# Antibody variants against the DVL-1 DIX domain

Target, the DIX domain of human segment polarity protein dishevelled homolog DVL-1: MAETKIIYHMDEEETPYLVKLPVAPERVTLADFKNVLSNRPVHAYKFFFKSMDQDFGVVKEEIFDDNAKLPCFNGRVVSWLVLAE

Starting antibody Fv (numbered sequentially per chain; H: heavy, L: light, target residues unprefixed): VH: QVQLVQSGAEVKKPGASVKVSCKASGYTDTDGASHWVRQAPGQGLEWMGYINLGDGETKYHQNFKDRVTMTRDTSISTAYMELSRLRSDDTAVYYCARNAEDDYYLVTFEYWGQGTTVTVSS VL: DIVMSQSPSSLSASVGDRVTITCKSSQSVYDSFEGRNLLAWYQQKPGKSPKLLIYWASTRASGVPDRFSGSGSGTDFTLTISSLQPEDFATYYCQQTYGRSTFGQGTKLEIK

Computed backbone of the complex, before any changes:
């Protein structure tokens, strides 16, 4: 069974969360991630991901397209959820 | 129990290509990255890049991006590194490396292959 | 690239000595996502693959003896061997994994 692990950090919280999605890593999207966060007001958050940019190195990449494939760093999806004003 | 086994030593002429394999066994995770690191005789360690084992995406160090290709075959748990247009200063031991299984951020190089010696000489 | 500078390049020591090796990065390797300094130390003996000793600047890898310790933050890091043993004579490398991974040039520790 294909599985994607996501580590995410909530805004000011110190302790990260780990979720596991039954979706192959090559196909995992923002919609898939939001679906496992059904107990949270996902529309209140901006979704940033740790990514390696070819030109700038390590960046925080915002994803807002639900169909976008999630970026990885070293093969792990690492996210930061920031409350939008 | 976790083991990375690399292909055997290679002797090449300048201008040729070399493809090194790295077969993993004993892993339970199917995601993560396979890193490649080389070491010239008497020199330090030089990171070349990685391939994302989950989706096949690659990130190459600038020094190698025009000459290196990393691939993987998930059906046999094997990663490959191919270096083209070889020069004498590409003579080195080439290692593959992977994170510890309990490293959820994938920032460690816990497991290393035994190394593959590539010699480039006229 | 983040440049990793080790000091000293080599040193001679006797069994039982306390030794320190420093590593300086050209920029901070502290990752605010993980809340960690992404700095590791490796031991390498001739003809062998590197062996991970320390990750997150100060966490010992599984099976690594207590005499190995790491400290530091940001850009300045230290590997300490509190009581040198015969099997500790090797070359030591620091590594950052904050960006595109880079290694220090190595420190060769020789028996006196």
């Amino acid at each position: 069974m294909a599985e994607t692990k996501i580590i995410y950090h909530m805004d000011e919280e110190e302790t990260p969360y780990l979720v596991k999605l039954p979706v192959a890593p090559e196909r995992v999207t923002l919609a898939d991630f939001k679906n496992v966060l059904s107990n949270r007001p996902v529309h209140a958050y901006k979704f940033f991901f740790k990514s390696m940019d070819q030109d700038f190195g390590v960046v925080k990449e915002e994803i807002f397209d639900d169909n976008a494939k999630l970026p990885c760093f070293n093969g792990r999806v690492v996210s930061w959820l920031v409350l939008a004003e | 129990q976790v083991q990375l086994v690399q292909s055997g030593a290679e002797v090449k002429k300048p201008g040729a290509s070399v493809k090194v394999s790295c077969k993993a066994s004993g892993y339970t995770d199917t995601d993560g990255a396979s890193h490649w690191v080389r070491q010239a005789p008497g020199q330090g360690l030089e990171w070349m890049g990685y391939i994302n084992l989950g989706d096949g995406e690659t990130k190459y160090h600038q020094n190698f991006k025009d000459r290196v290709t990393m691939t993987r075959d998930t059906s046999i748990s094997t990663a490959y590194m191919e270096l083209s247009r070889l020069r004498s200063d590409d003579t080195a031991v080439y290692y593959c490396a992977r994170n510890a299984e309990d490293d959820y951020y994938l920032v460690t190089f816990e497991y290393w292959g035994q190394g593959t010696t590539v010699t480039v000489s006229s | 690239d983040i440049v990793m500078s080790q000091s000293p390049s080599s040193l001679s020591a006797s069994v039982g000595d306390r030794v320190t090796i420093t590593c300086k990065s050209s920029q901070s390797v502290y990752d605010s996502f993980e809340g960690r300094n992404l700095l590791a130390w490796y031991q390498q003996k001739p003809g062998k693959s590197p062996k991970l000793l320390i990750y997150w600047a100060s966490t010992r890898a599984s099976g690594v003896p207590d005499r190995f310790s790491g400290s530091g933050s940001g850009t300045d890091f230290t590997l300490t061997i509190s009581s040198l043993q015969p099997e500790d004579f090797a070359t030591y490398y620091c590594q950052q994994t904050y960006g595109r991974s880079t290694f220090g040039q190595g420190t060769k520790l020789e028996i006196k």

All structures and binding effects here are computed, and only experiments could confirm them.

## H:Asn99Thr + L:Gly35Lys

What happens when CDR-H3 takes a threonine and CDR-L1 a lysine?

Prediction: The pair scores above the starting design and becomes the current lead. Neither original residue holds a steady target contact. H:Thr99 grazes Asn74 and Arg76, while L:Lys35 forms a salt bridge with Glu12. Elsewhere, H:His35 gains a hydrogen bond to Asn74. The new charge pair plausibly helps, but neither substitution is tested alone.

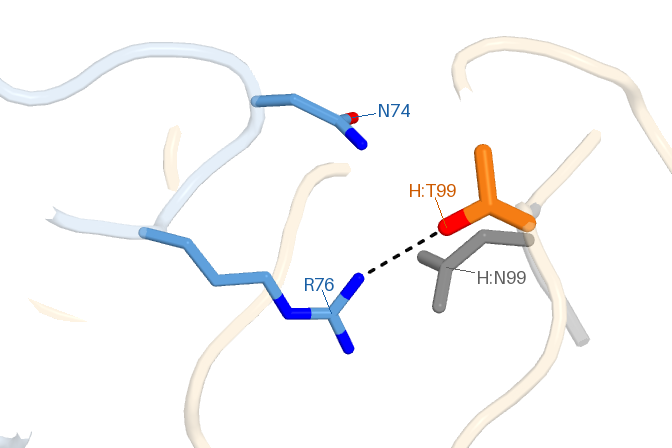
H:Asn99Thr near Asn74 and Arg76, with the old binder overlaid on the new pose (old side chain gray, new orange, target residues blue). Throughout, dashed lines are the polar contacts of just the one model drawn; the text follows the consensus of the predictions, so the two can differ.

## L:Ser101Leu

Does a larger, hydrophobic residue here in CDR-L3 matter?

Prediction: The substitution is predicted to be neutral, and the current lead stays. Neither serine nor leucine engages the target consistently, and contacts elsewhere are both gained and lost.

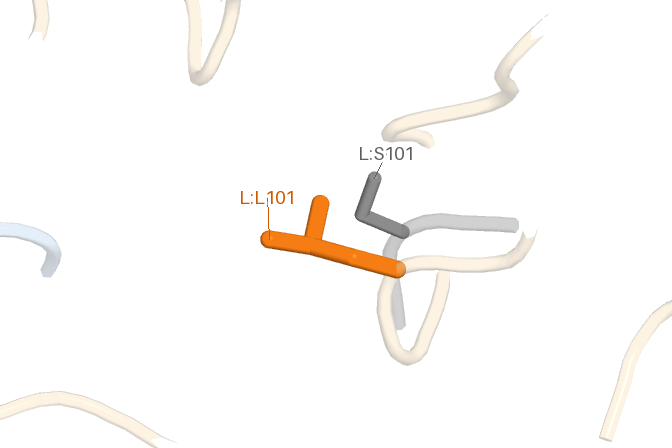
L:Ser101Leu, with no target residue near enough to show.

## H:Tyr105Ile

Can isoleucine stand in for this CDR-H3 tyrosine?

Prediction: The variant scores about level with the current lead and is not kept. Tyrosine rests against Ile7, His9 and Val78 and hydrogen-bonds to His9 and, through its backbone, Lys50. Isoleucine retains none of this. New salt bridges from H:Asp29 and H:Asp31 to Arg76 may compensate.

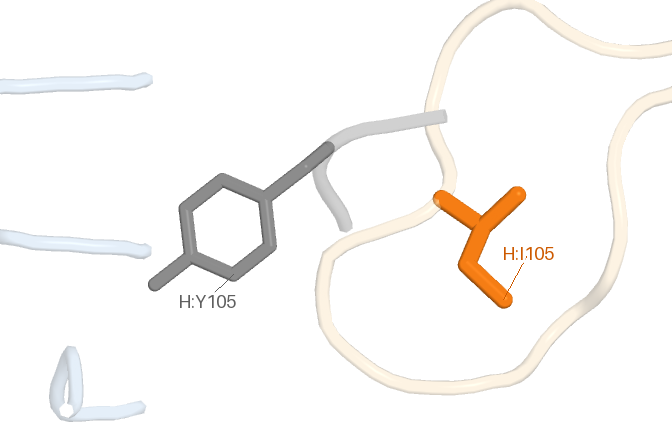
H:Tyr105Ile, with the old binder overlaid on the new pose and no target residue in range.

## H:Leu106Ser

What follows from a small, polar residue at the next CDR-H3 position?

Prediction: The modelled interface improves, making this the current lead. Leucine's backbone hydrogen bond to Asn74 goes, and serine has no lasting contact. However, H:Tyr104 now meets Val78, the H:Ala100 backbone bonds to Arg76, and H:Asn52 bonds to the Cys72 backbone. A smaller side chain may let the surrounding loops settle.

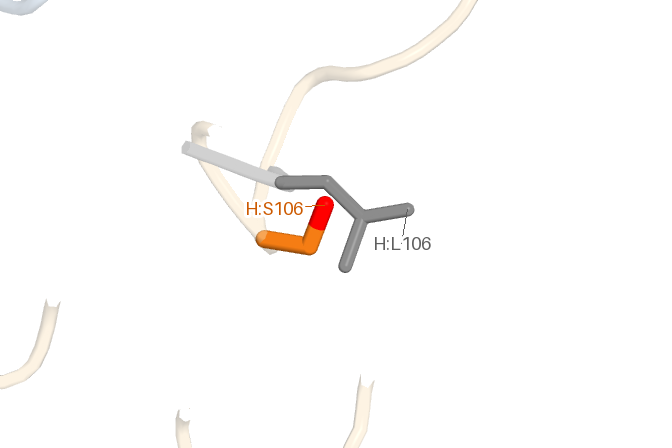
H:Leu106Ser, with no target residue close enough to draw.

## H:Tyr50Leu

How does leucine compare with tyrosine in CDR-H2?

Prediction: It scores below the current lead. Tyrosine lies against Phe73 and Asn74 and hydrogen-bonds to the Asn74 backbone, whereas leucine only brushes Met52. The position seems to suit a large aromatic side chain with a polar tip.

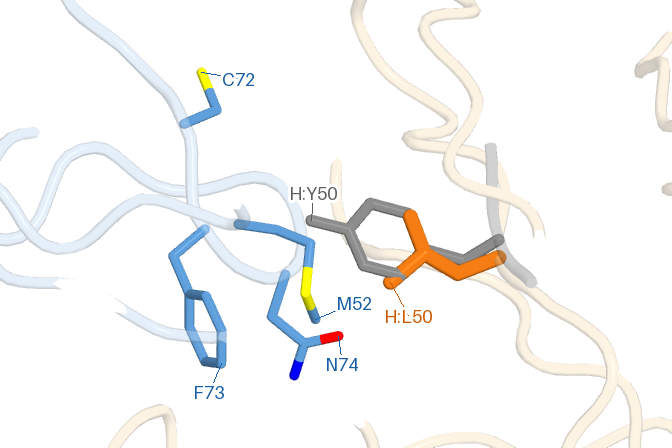
H:Tyr50Leu with Met52, Cys72, Phe73 and Asn74.

## H:Tyr105Lys

What does a positive charge do at this CDR-H3 position?

Prediction: The substitution is predicted to be deleterious. Tyrosine's contacts with His9, Val78 and Lys50 vanish, and lysine finds no stable partner. Isoleucine also loses these without penalty, so the cost may lie in placing a charge near hydrophobic Val78 and positive Lys50.

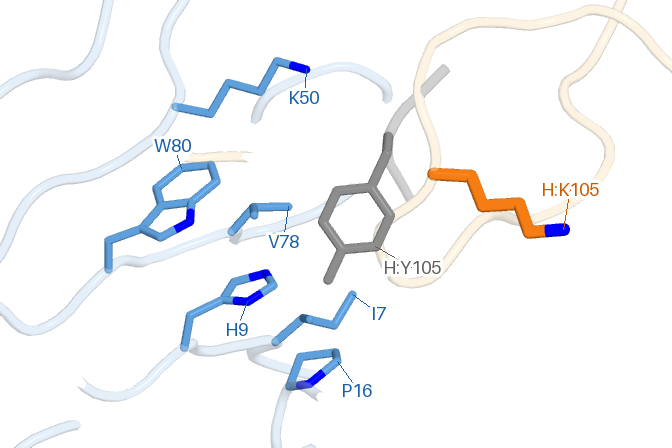
H:Tyr105Lys with Ile7, His9, Pro16, Lys50, Val78 and Trp80.

## L:Tyr98Met

What if flexible methionine replaces a CDR-L3 ring?

Prediction: The modelled interface deteriorates slightly. Both residues merely skim Val58, so local contacts do not explain the result. Further away, H:Ala33 and H:His35 lose hold of Asn74, suggesting an indirect effect.

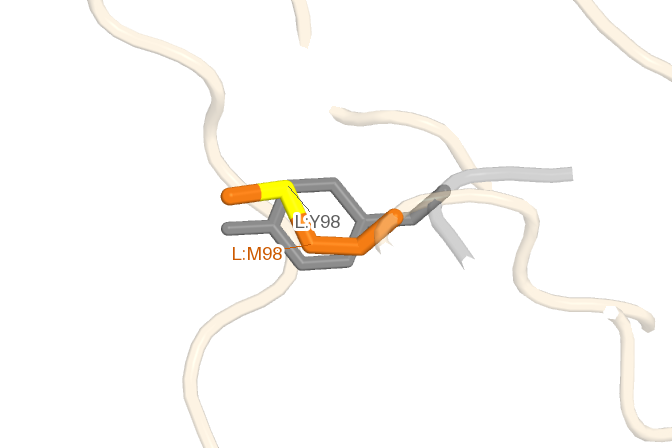
L:Tyr98Met, with no target residue within drawing distance.

## L:Ser101Leu, with H:Ser106 present

How does this CDR-L3 leucine fare now that the current lead carries H:Leu106Ser?

Prediction: This time it scores below the current lead. Serine has no steady contact, while leucine lightly touches Met52 and Val58, and H:Tyr50 loses Phe73 and Asn74. The effect of added bulk here may depend on the rest of the binder.

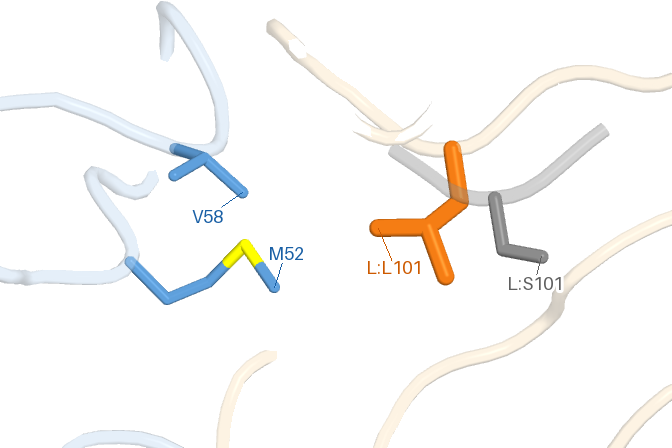
L:Ser101Leu beside Met52 and Val58.

## L:Glu34Leu

What comes of exchanging a CDR-L1 acid for leucine?

Prediction: The modelled interface deteriorates. Glutamate forms salt bridges with Lys50 and Lys60 and leans on Trp80, and leucine keeps none of these contacts. These lysines on the target's strands appear to favor a negative partner.

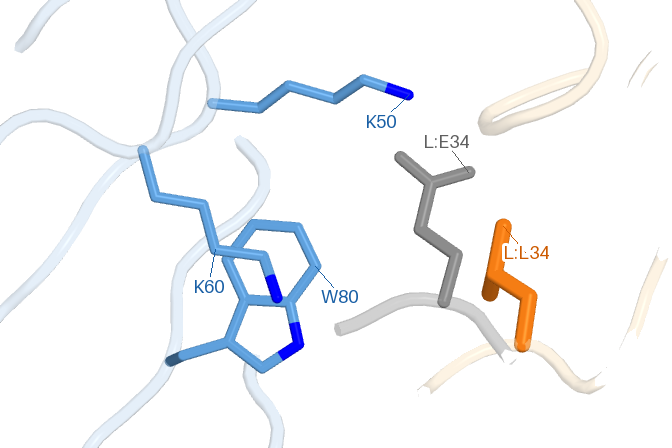
L:Glu34Leu with Lys50, Lys60 and Trp80.

## H:Ala33Thr

How does threonine fare in place of this CDR-H1 alanine?

Prediction: It is predicted to be deleterious. Alanine nestles against Asn74, and threonine hydrogen-bonds to it instead. Meanwhile H:His35 loses its own bond to Asn74, and H:Tyr50 leaves Phe73. The branched side chain may crowd this site, so a new hydrogen bond need not be a net gain.

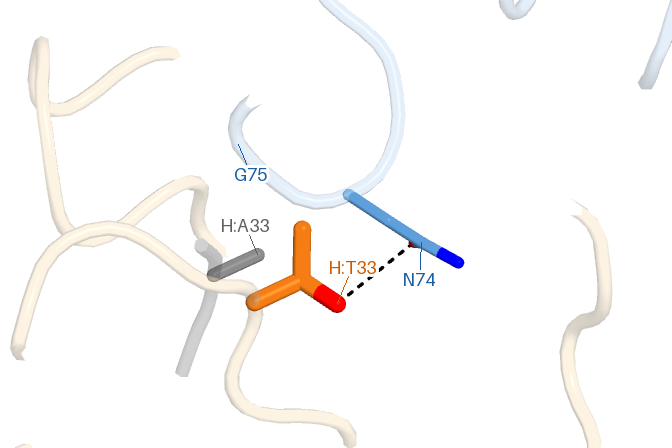
H:Ala33Thr beside Asn74 and Gly75.

## H:Tyr50Met + L:Arg100Val

What is the effect of nonpolar replacements in both CDR-H2 and CDR-L3?

Prediction: The pair scores below the current lead. H:Met50 contacts Met52 in place of tyrosine's Phe73 and Asn74. L:Arg100 touches Met52 and Gly57 and bonds to the Gln54 backbone, while valine sits against Phe56 with a hydrogen bond between backbones. The result agrees with H:Tyr50Leu, but valine's own effect cannot be separated.

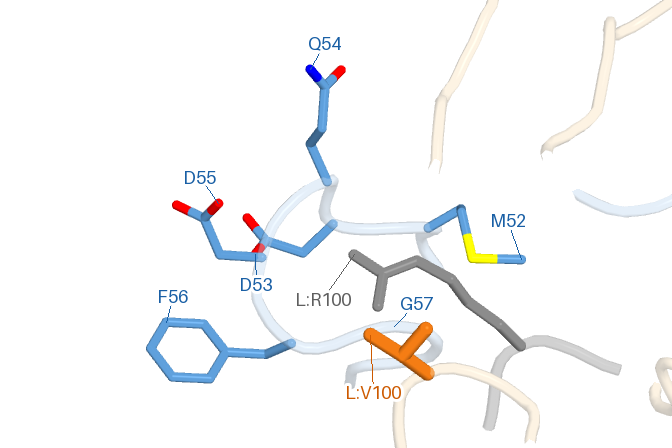
L:Arg100Val with the target stretch from Met52 to Gly57.

## L:Thr97Asp

Does a negative charge here in CDR-L3 make a difference?

Prediction: The variant scores slightly above the current lead and replaces it. Neither residue contacts the target steadily, and H:Tyr50 loses its packing against Phe73. The contacts do not explain this small gain.

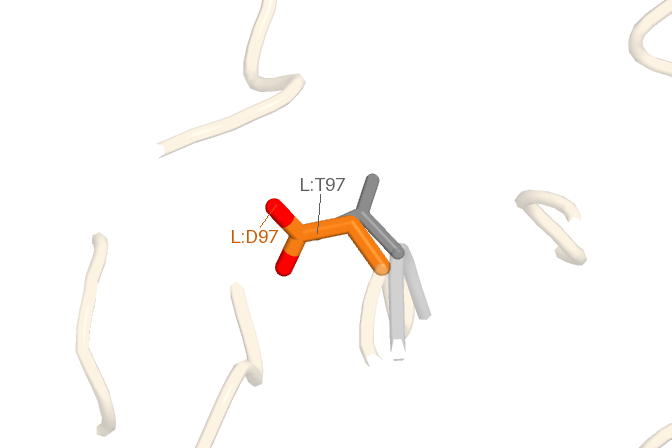
L:Thr97Asp, with no target residue near enough to appear.

## H:Gly32Lys

What happens when a CDR-H1 glycine acquires a long, charged side chain?

Prediction: The substitution is predicted to be beneficial and joins the current lead. Glycine lightly touches Asn74, Gly75 and Arg76, and lysine only grazes Asn74. Elsewhere, H:Tyr104 bonds to Arg76, the H:Ser106 backbone bonds to Asn74, and L:Glu34 settles against Lys60, although H:Tyr50 releases Asn74. The benefit is probably indirect, perhaps through altered loop shape.

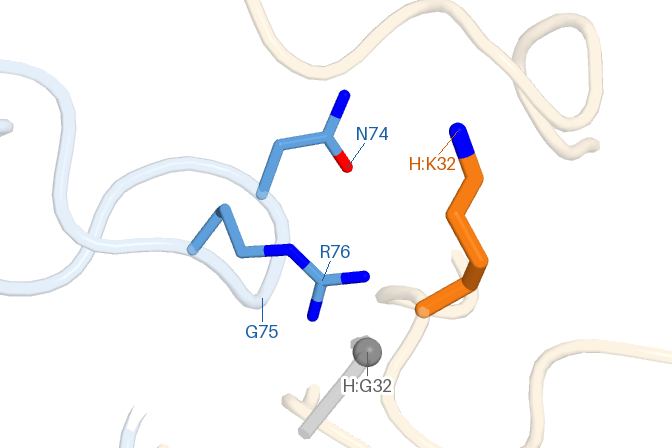
H:Gly32Lys with Asn74, Gly75 and Arg76.

## L:Glu34Phe

Can an aromatic ring take the place of the CDR-L1 glutamate?

Prediction: The variant scores below the current lead. Phenylalanine gives up the salt bridges to Lys50 and Lys60 and makes only glancing contact with Trp80. As with leucine, hydrophobic surface seems a poor exchange for complementary charge.

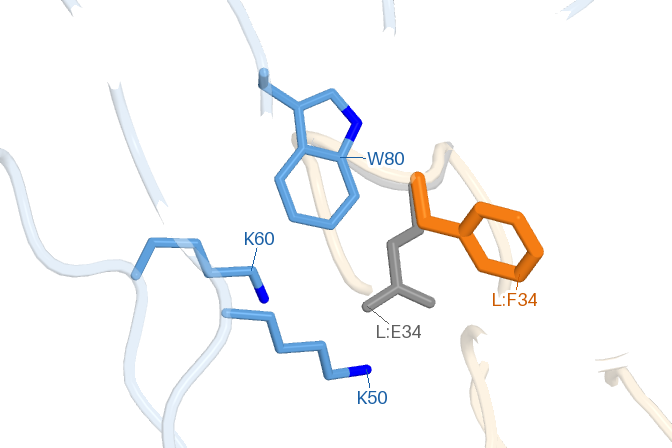
L:Glu34Phe with Lys50, Lys60 and Trp80.

## H:Ser106Ile

What does branched isoleucine do at this CDR-H3 position?

Prediction: The modelled interface deteriorates sharply. Serine's backbone hydrogen bond to Asn74 gives way to a faint touch. H:His35 also loses Asn74, and framework H:Trp47 loses Met52. Since serine outscores both leucine and isoleucine, hydrophobic bulk probably fits poorly here.

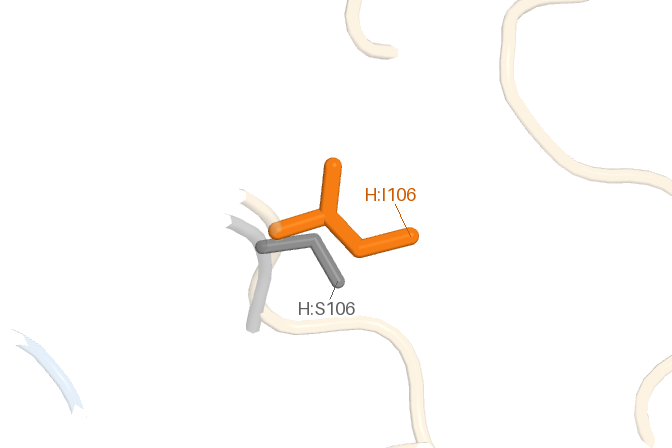
H:Ser106Ile, with no target residue in drawing range.

## H:Val107Ala + L:Asp97Met

What results from trimming a CDR-H3 valine while swapping the CDR-L3 aspartate for methionine?

Prediction: The pair scores far below the current lead. Alanine keeps valine's contact with Phe73, and methionine brushes Val58 where aspartate has no steady partner. The links from H:Asp29 to Arg76, H:His35 to Asn74 and H:Trp47 to Met52 disappear. This suggests a wider rearrangement, attributable to neither substitution alone.

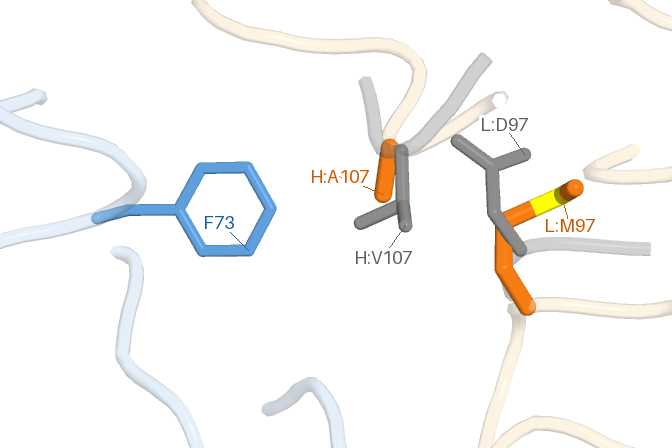
H:Val107Ala + L:Asp97Met with Phe73.

## H:Gly32Lys + H:Asn99Thr + H:Leu106Ser + L:Gly35Lys + L:Thr97Asp

The best design overall carries these substitutions. It scores far above the start, and its interface is predicted with confidence.

Final sequence: VH: QVQLVQSGAEVKKPGASVKVSCKASGYTDTDKASHWVRQAPGQGLEWMGYINLGDGETKYHQNFKDRVTMTRDTSISTAYMELSRLRSDDTAVYYCARTAEDDYYSVTFEYWGQGTTVTVSS VL: DIVMSQSPSSLSASVGDRVTITCKSSQSVYDSFEKRNLLAWYQQKPGKSPKLLIYWASTRASGVPDRFSGSGSGTDFTLTISSLQPEDFATYYCQQDYGRSTFGQGTKLEIK

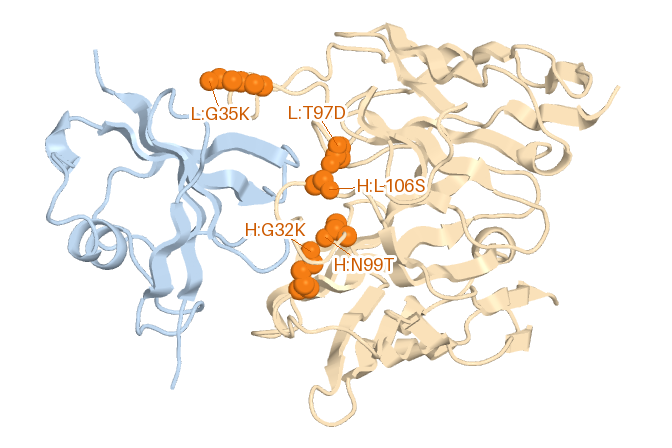
The whole final complex, with the target pale blue, the binder pale orange and side chains that differ from the start as orange spheres.

## What this target wants from a binder

Around the target loop from Phe73 to Arg76, the predictions favor small residues at H:33 and H:106, where alanine and serine meet Asn74 alongside H:His35. In the final model, H:Val107 rests on Phe73, while H:Asp29, H:Asp31 and H:Tyr104 engage Arg76.

On the strands, they favor an acid at L:34 facing Lys50 and Lys60, with L:Asp31 also pairing with Lys60. Aromatic residues cover nearby surface: H:Tyr105 lies on His9, Val78 and Trp80, and L:Phe33 on Phe48 and Trp80. H:Trp47, H:Tyr50 and H:Lys59 gather around Met52, and L:Lys35 reaches Glu12 in a loop.

The predictions argue against hydrophobic replacements for L:Glu34, bulk at H:106, threonine at H:33, leucine at H:50 or L:101, and lysine at H:105, although isoleucine is tolerated there. They also favor H:Lys32 and, slightly, L:Asp97, which shows that positions with little direct contact can still influence the modelled interface.